Interviewer: The target is the glycosyltransferase subfamily 4-like N-terminal domain-containing protein from Moraxella atlantae.

Target sequence: MQVVLVINSLQGGGAEKFVLTLGEALVALGHTVDVVYFEDIIEHTVSPNLRYHLLAFNKLSRSIPKPIRYRLFARQVDALISKLAPDVVLVNLYRAYEIFLYSKLATQGMAVNFVLHNYLSSKLDWQNLSSKKQQHYQRVFTRYPTIAVSYGMAQDFKNLFGENVPLTTIHNPINPKLRV

Starting binder: SKKTKAEAEREAREAGEELMRGLREFREALEAGASKEEQRRWVLYITYLLNKYDYKVEEAKNA

Predicted starting complex, target first:
Amino acid sequence: MQVVLVINSLQGGGAEKFVLTLGEALVALGHTVDVVYFEDIIEHTVSPNLRYHLLAFNKLSRSIPKPIRYRLFARQVDALISKLAPDVVLVNLYRAYEIFLYSKLATQGMAVNFVLHNYLSSKLDWQNLSSKKQQHYQRVFTRYPTIAVSYGMAQDFKNLFGENVPLTTIHNPINPKLRV
Amino acid sequence: SKKTKAEAEREAREAGEELMRGLREFREALEAGASKEEQRRWVLYITYLLNKYDYKVEEAKNA
């Protein structure tokens, strides 16, 4: 299969290491993996077995309002990913989440998932956000299925966005052993 | 609600073992001719297992 991993940069954080580790594991299984990132910051040793695509978000004029910059950039991201024709897209960390609010890949039938690496209530400082900001993040984080890694992270997500959000803890139907 | 360091380390080891089994089983499914839809589910499952492992390792460091 072909897998696209989206992340803001390849700096020395845990989520960046996760993306590189996942990519290497999938390539070892015979898949093609493309990493799409938005800032030219590389602080990890990267594998020659992955394909890397920089779309520099910081090249957009800062005189352009942020919501318009995100829409313009999302069109560039969609164009690149559409040419790659992946079977699944995994979206990691912030700028990528907000860009994907404006992506049209899922309307074209592409399988897109968010991957959480943080408790969002803490990361977003939710209690101190304006109602308008809370509504913005509600749109961002309810648009796509989301993978959470713990009960606590999943419960935190549901507390922010409701019990019926498209949240996958991958207990059903993803456990392949249940298919015997 | 608060884990000891020994409990957190055990959970990280168990998550790592689960990840390794998942990777082996995905390879076996590929060799058995898994459909593209099955392969997508496997990719999401491996993503979950690796992310869980990373989370459990971080918990053990901070316990």
């Amino acid at each position: 299969m072909q897998v696209v991993l989206v992340i803001n940069s390849l700096q020395g954080g845990g989520a960046e290491k996760f993306v590189l580790t996942l990519g290497e594991a999938l390539v070892a299984l015979g898949h093609t993996v493309d990493v799409v990132y938005f800032e030219d910051i590389i602080e990890h040793t990267v594998s020659p077995n992955l394909r890397y695509h920089l779309l520099a978000f910081n090249k957009l004029s800062r005189s352009i309002p942020k919501p318009i910059r995100y829409r313009l950039f999302a069109r560039q991201v969609d164009a690149l990913i559409s040419k790659l024709a992946p079977d699944v897209v995994l979206v990691n960390l912030y700028r990528a989440y907000e860009i994907f609010l404006y992506s049209k890949l899922a309307t074209q039938g592409m399988a897109v998932n968010f991957v959480l690496h943080n408790y969002l209530s803490s990361k977003l400082d939710w209690q101190n956000l304006s109602s308008k900001k809370q509504q913005h993040y509600q749109r961002v984080f309810t648009r796509y299925p989301t993978i959470a890694v713990s009960y606590g992270m999943a419960q935190d997500f549901k507390n922010l966005f409701g019990e019926n959000v498209p949240l996958t803890t991958i207990h059903n139907p993803i456990n392949p052993k249940l298919r015997v | 609600s608060k884990k000891t360091k020994a409990e957190a380390e055990r959970e990280a080891r168990e998550a790592g073992e689960e990840l390794m089994r998942g990777l082996r089983e995905f390879r076996e499914a590929l060799e058995a001719g898994a459909s593209k839809e099955e392969q997508r589910r496997w990719v999401l499952y491996i993503t979950y297992l690796l992310n869980k492992y990373d989370y459990k390792v971080e918990e053990a460091k901070n316990a």

Designer: All structures and binding outcomes here are computed rather than measured.

Interviewer: I'm curious whether K36R+N51E+Y55F is predicted to hold the target more firmly than the starting design.

Designer: No, far less firmly. All three sit on the binder's second helix. Arg36 keeps the salt bridge to target Asp87. Glu51 still hydrogen-bonds to target His117 but loses asparagine's bond to the Leu116 backbone. Phe55 only grazes target Tyr119, which tyrosine packed against. No single change can be blamed.

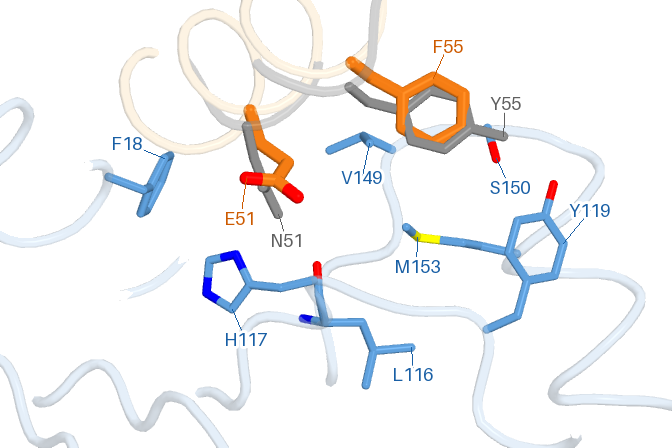
N51E and Y55F near target Leu116, His117 and Tyr119, with old side chains gray, new ones orange and target residues blue. Throughout, dashed lines are the polar contacts of just the one model drawn; the discussion ignores those that don't recur across predictions.

Interviewer: Weaker or stronger in the predictions: the binder with L30A+R40L?

Designer: Much weaker, and the pose shifts. On the first helix, Ala30 no longer reaches target His31. On the second, leucine cannot replace Arg40's hydrogen bond to the target's Asp87 backbone. Losing both anchors plausibly lets the binder slide.

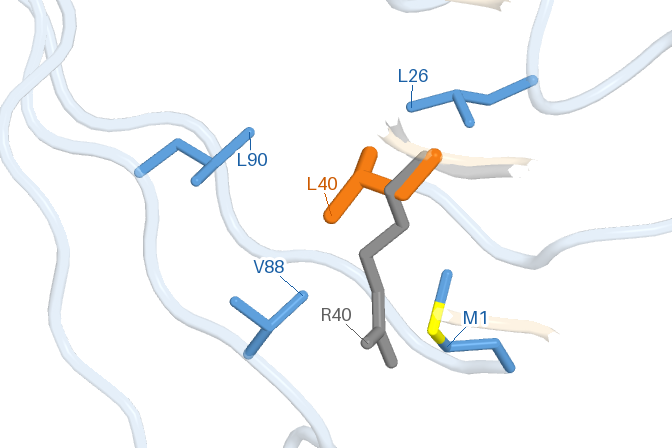
R40L near target Met1, Leu26 and Val88, with the old binder laid onto the new pose.

Interviewer: Would F26Y+R40N+Y48L alter predicted binding?

Designer: Yes, it is far weaker. Tyr26 adds a hydrogen bond to target His31, but the short Asn40 loses the target's Asp87 backbone and Met1. Leu48 keeps much of tyrosine's packing, trading target Val149 for Pro173. Losing Arg40 again makes it a suspect.

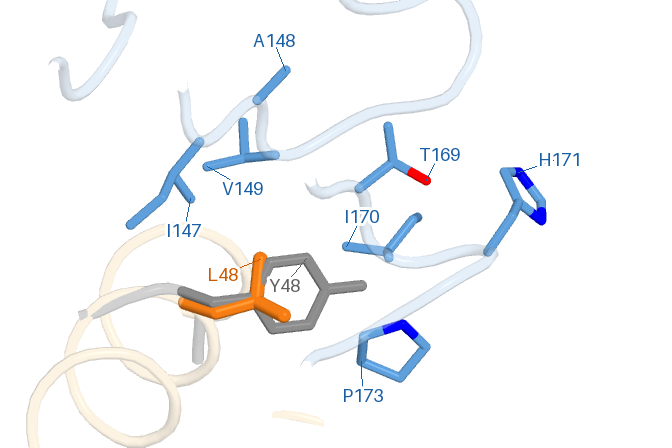
Y48L among target Ile147, Val149, Ile170 and Pro173.

Interviewer: Is the modelled hold any firmer with V43A+L44F+Y55K?

Designer: No, far looser, with no reliable pose. Val43 packed against target Met1, Val3 and Leu26, Leu44 against Asn113, Ile147 and Ile174, and Tyr55 against Tyr119 and Val149. A cavity, crowding and a new charge could each disrupt this largely nonpolar face.

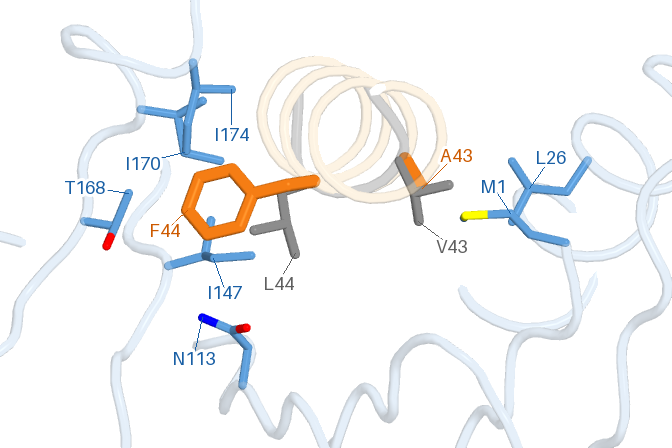
L44F and V43A near target Leu26, Asn113 and Ile147, with the mutant laid onto the earlier pose.

Interviewer: Does E25S+Q39F come out weaker or stronger?

Designer: Much weaker, by prediction. Ser25 gives up a salt bridge to target Lys177. Phe39 reaches beyond target Met1 to Val3, His31 and Asp87, but binder Arg40 loses Met1 and Val43 loses Leu26. The ring may gain contacts at its neighbours' expense.

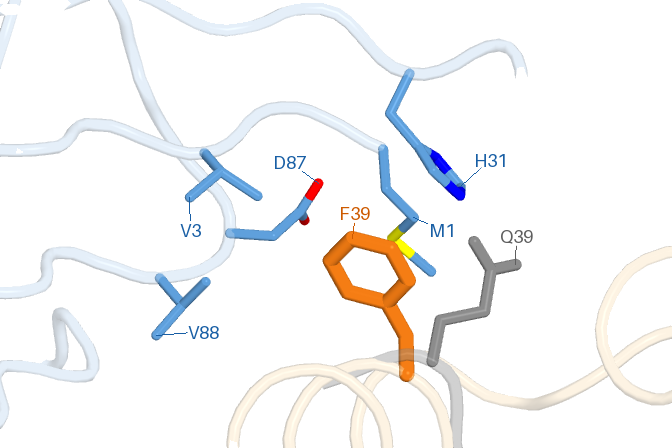
Q39F beside target Met1, Val3, His31 and Asp87.

Interviewer: Would R41D+N51Y make a difference to computed binding?

Designer: Yes, it falls sharply, even though Asp41 turns a repulsion with target Arg179 into a salt bridge. Tyr51 bonds to the target's His117 backbone instead of Leu116's, while binder Thr47 loses Val115 and Leu44 loses Ile174. Perhaps the ring is too bulky here.

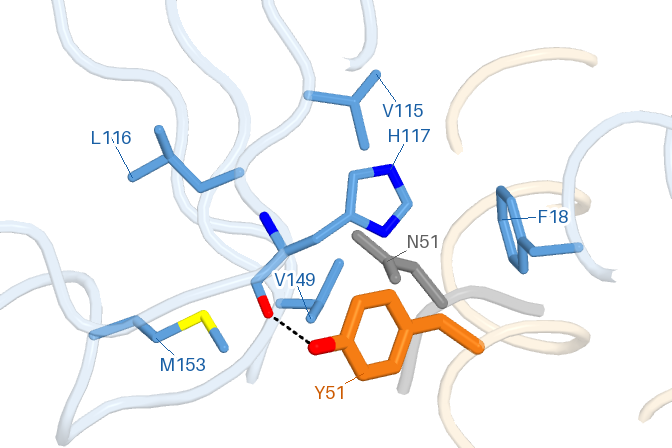
N51Y beside target Phe18, Leu116, His117 and Val149.

Interviewer: I'd like to know whether F26L+Y45R tightens the predicted grip.

Designer: No, it loosens greatly, and no dependable complex forms. Phe26 lay against target Leu29 and His31, and Tyr45 against Pro176. Leucine offers less surface and arginine brings charge to a nonpolar contact, so either could be responsible.

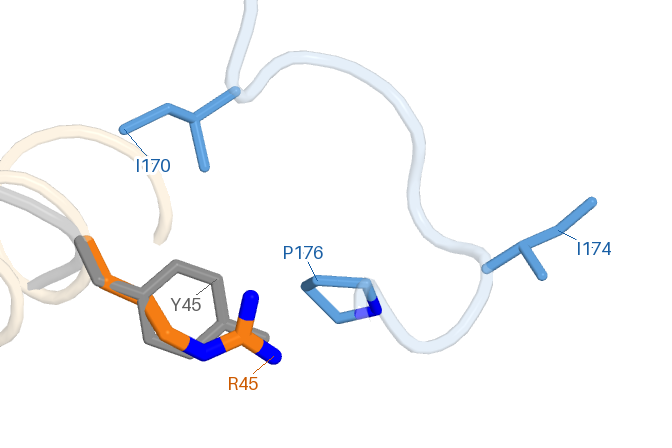
Y45R near target Ile170, Ile174 and Pro176.

Interviewer: Weaker or stronger, as modelled, with F26Y+N51E+D54F?

Designer: Stronger, and this becomes the current lead. Asp54 hardly reached the target, whereas Phe54 packs against Lys17, Phe18 and Thr21 on a target helix. Tyr26 adds its hydrogen bond to target His31, and Glu51 keeps one to His117. Both appeared in weaker mutants, so I suspect the new ring matters most, though it is never tested alone.

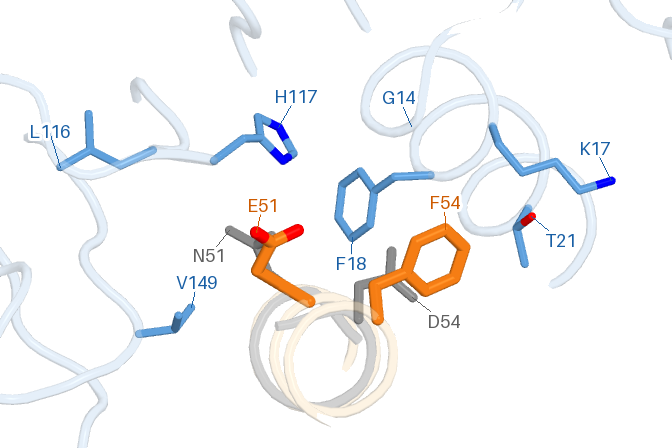
N51E and D54F near target Lys17, Phe18, Thr21 and His117.

Interviewer: Would L23F+L30I+F54Y be expected to bind differently from the current lead?

Designer: Yes, far more weakly. Phe23 gains packing on target Ala25 and Leu29, but Ile30 only brushes Leu29 and His31, and binder Tyr26 stops packing on His31. Tyr54 swaps packing on target Thr21 for a hydrogen bond. The first helix may sit less snugly.

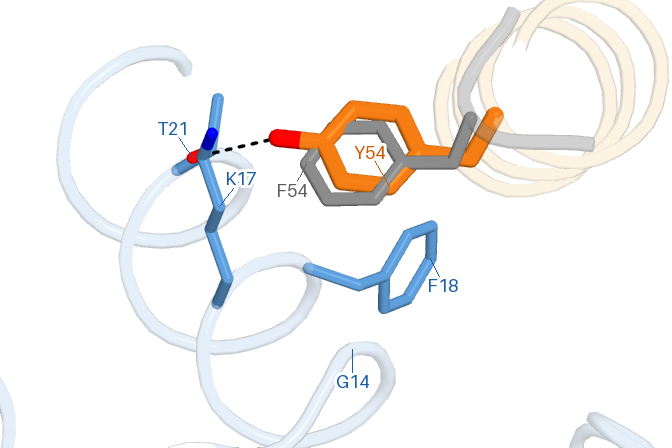
F54Y beside target Lys17, Phe18 and Thr21.

Interviewer: Does K36L+Q39W+L50V give a firmer predicted hold?

Designer: No, a far poorer one, without a trustworthy pose. Leu36 cannot make lysine's salt bridge to target Asp87, tryptophan may crowd target Met1, and Val50 has less reach toward Phe18, Thr21 and Leu22, where leucine nestled.

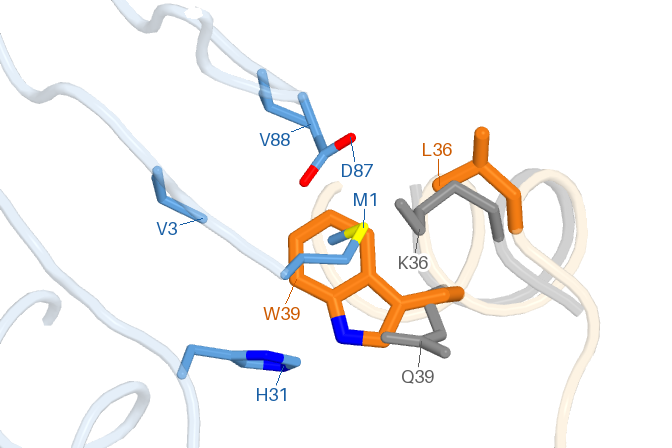
Q39W and K36L near target Met1 and Asp87, with the mutant laid onto the earlier pose.

Interviewer: Which way does the prediction go for L30F+Q39M+I46E?

Designer: Much weaker, again with no reliable placement. Leu30 rested on target Leu29 and His31, and Gln39 on Met1. Ile46 lay just beside target Leu22, so glutamate may put a charge in greasy surroundings, but the three effects cannot be separated.

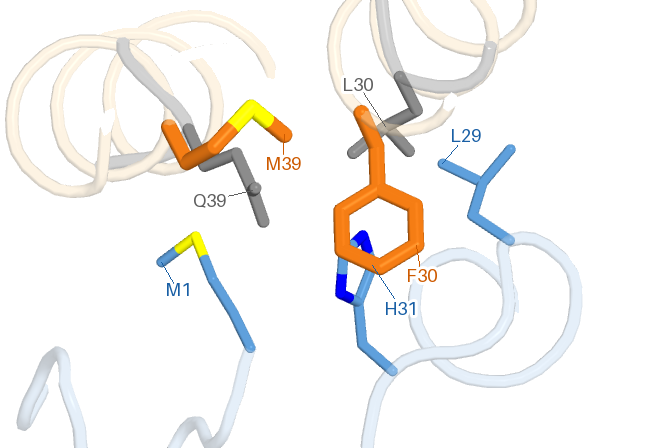
L30F and Q39M near target Met1, Leu29 and His31.

Interviewer: Would E37A+E51D+Y53F shift modelled binding?

Designer: Essentially not, so the current lead stays. Binder positions 37 and 53 make no lasting target contact before or after. Asp51 loses packing on target His117 but keeps the hydrogen bond, suggesting that either acid can serve.

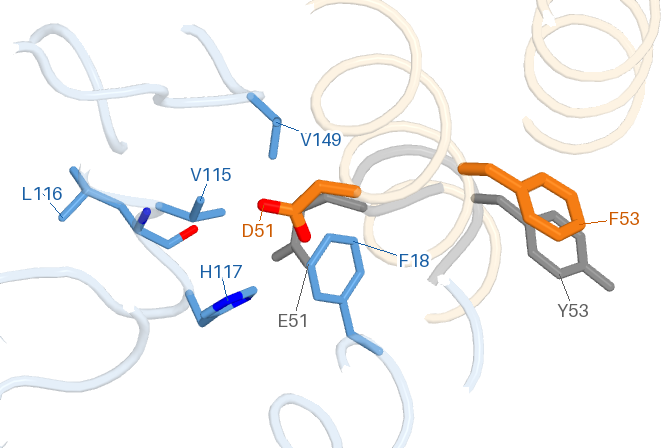
E51D and Y53F near target Phe18, His117 and Val149.

Interviewer: I wonder whether Y26E+L44V+L50V is predicted to bind more firmly.

Designer: No, much less firmly, and the pose is uncertain. Glu26 removes the ring lying on target Leu29 and His31. The valines shorten side chains that reached target Asn113 and the Phe18 helix, and valine also suits a helix less well than leucine.

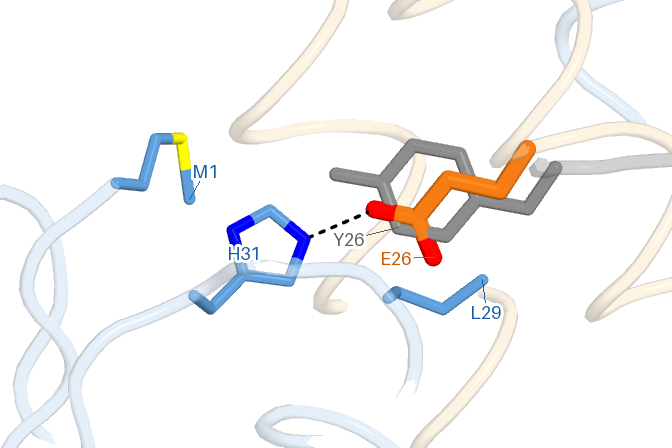
Y26E beside target Met1, Leu29 and His31.

Interviewer: Weaker or stronger by computation: Y45L+Y55F?

Designer: Stronger, and both changes enter the current lead. Tyr55 had no stable contact in the previous lead, while Phe55 packs on target Val149, Ser150 and Met153. Leu45 drops target Pro173 but keeps Pro176, and binder Leu44 regains Ile174. Less polar side chains may settle better here, although Phe55 made little contact in the first mutant, so its surroundings seem to matter.

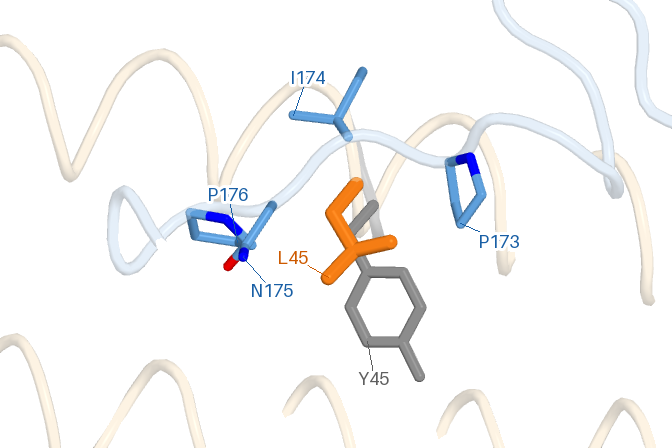
Y45L beside target Pro173, Ile174 and Pro176.

Interviewer: Would L23V+E38I+K52E change the expected binding?

Designer: Yes, it is weaker. Binder positions 23 and 38 only skim the target either way. Glu52 loses lysine's packing on target Val149, and binder Phe55 loses Ser150. The charge reversal may contribute, but the contacts don't establish that.

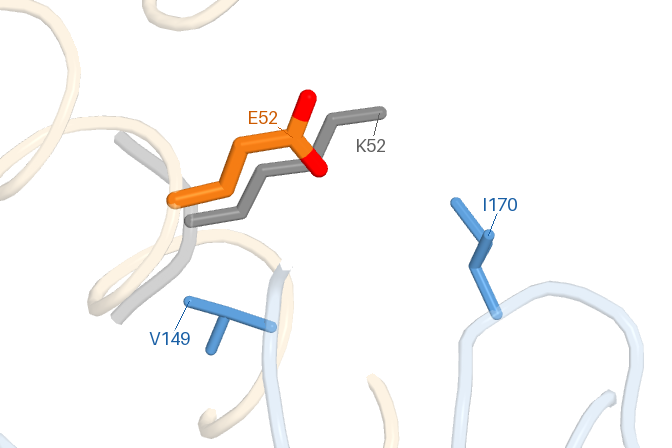
K52E near target Val149 and Ile170.

Interviewer: Is the target held more firmly with S35G+K52R, according to the predictions?

Designer: No, about as firmly, and neither change is kept. Binder position 35 is in a loop with no steady target contact. Arg52 only grazes target Val149, so lysine's packing there seems dispensable.

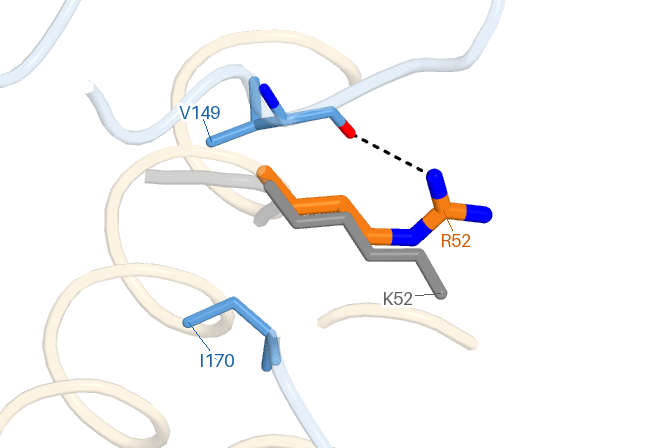
K52R near target Val149 and Ile170.

Interviewer: And is K52R+K61E predicted to be weaker or stronger?

Designer: Neither, so the current lead stands. Binder position 61 stays clear of the target, and Arg52 again skims Val149. As in the previous mutant, binder Arg21 takes over target Ile174 from Leu44, and Arg41 and Trp42 leave Pro176, at no evident cost.

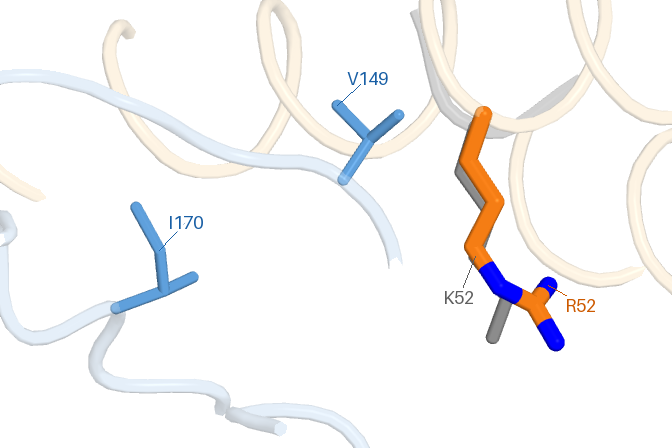
K52R beside target Val149 and Ile170.

Interviewer: Would K36E+R41H+L45I bind any differently in the model?

Designer: Yes, far more weakly. Glu36 faces target Asp87 with like charge, and binder Arg40 loses its hydrogen bond and salt bridge to that residue. His41 leaves target Pro176, and Ile45 moves from it to Leu178. Repulsion at Asp87 is a plausible cause, though not isolated.

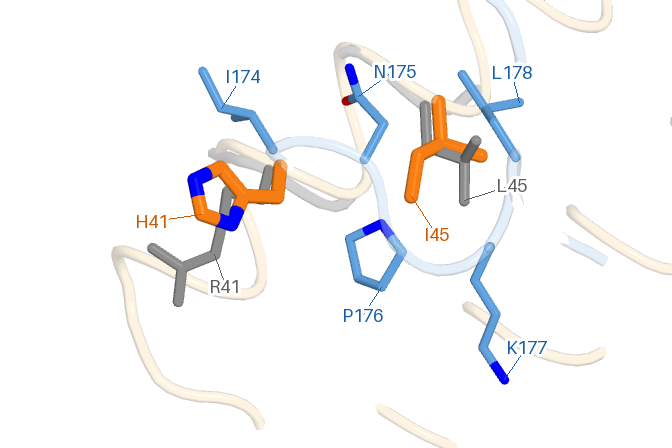
R41H and L45I near target Pro176, Lys177 and Leu178.

Interviewer: Which design comes out best overall?

Designer: The one carrying F26Y+Y45L+N51E+D54F+Y55F. It is predicted to bind far better than the start, with a confidently modelled interface.

Final binder: SKKTKAEAEREAREAGEELMRGLREYREALEAGASKEEQRRWVLLITYLLEKYFFKVEEAKNA

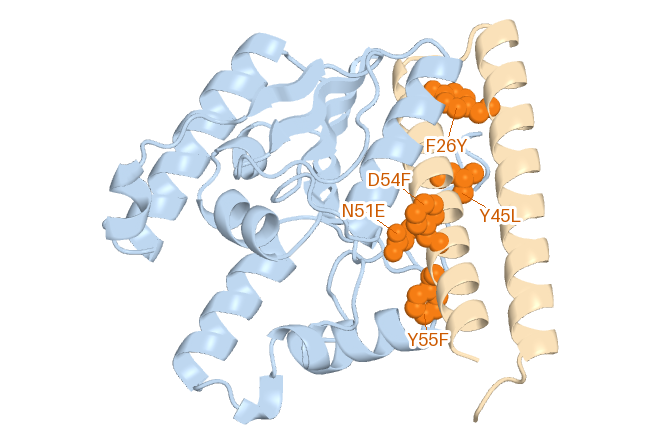
The final complex, with the target pale blue, the binder pale orange and side chains that differ from the start as orange spheres.

Interviewer: What does this target want from a binder?

Designer: The predictions favor a largely nonpolar face on the second helix. Val43, Leu44, Thr47, Tyr48 and Leu50 cover the target surface that includes Phe18, Leu22, Leu26, Ile147 and Ile170, though Thr47 was never varied. Phe54 extends that face over the target's Phe18 helix, Phe55 reaches target Val149 and Met153, and Leu45 meets Pro176.

They also favor polar anchors: Lys36 and Arg40 at target Asp87, and a modestly sized hydrogen-bonding side chain at binder position 51 for target His117. On the first helix, an aromatic at 26 and leucine at 30 cover the target's Leu29 and His31.

The predictions argue against an acid facing target Asp87, shortened core side chains, new charges on the nonpolar face, and large rings at binder positions 39 and 51. Since these changes came in combinations, that advice is inference rather than proof for any one residue.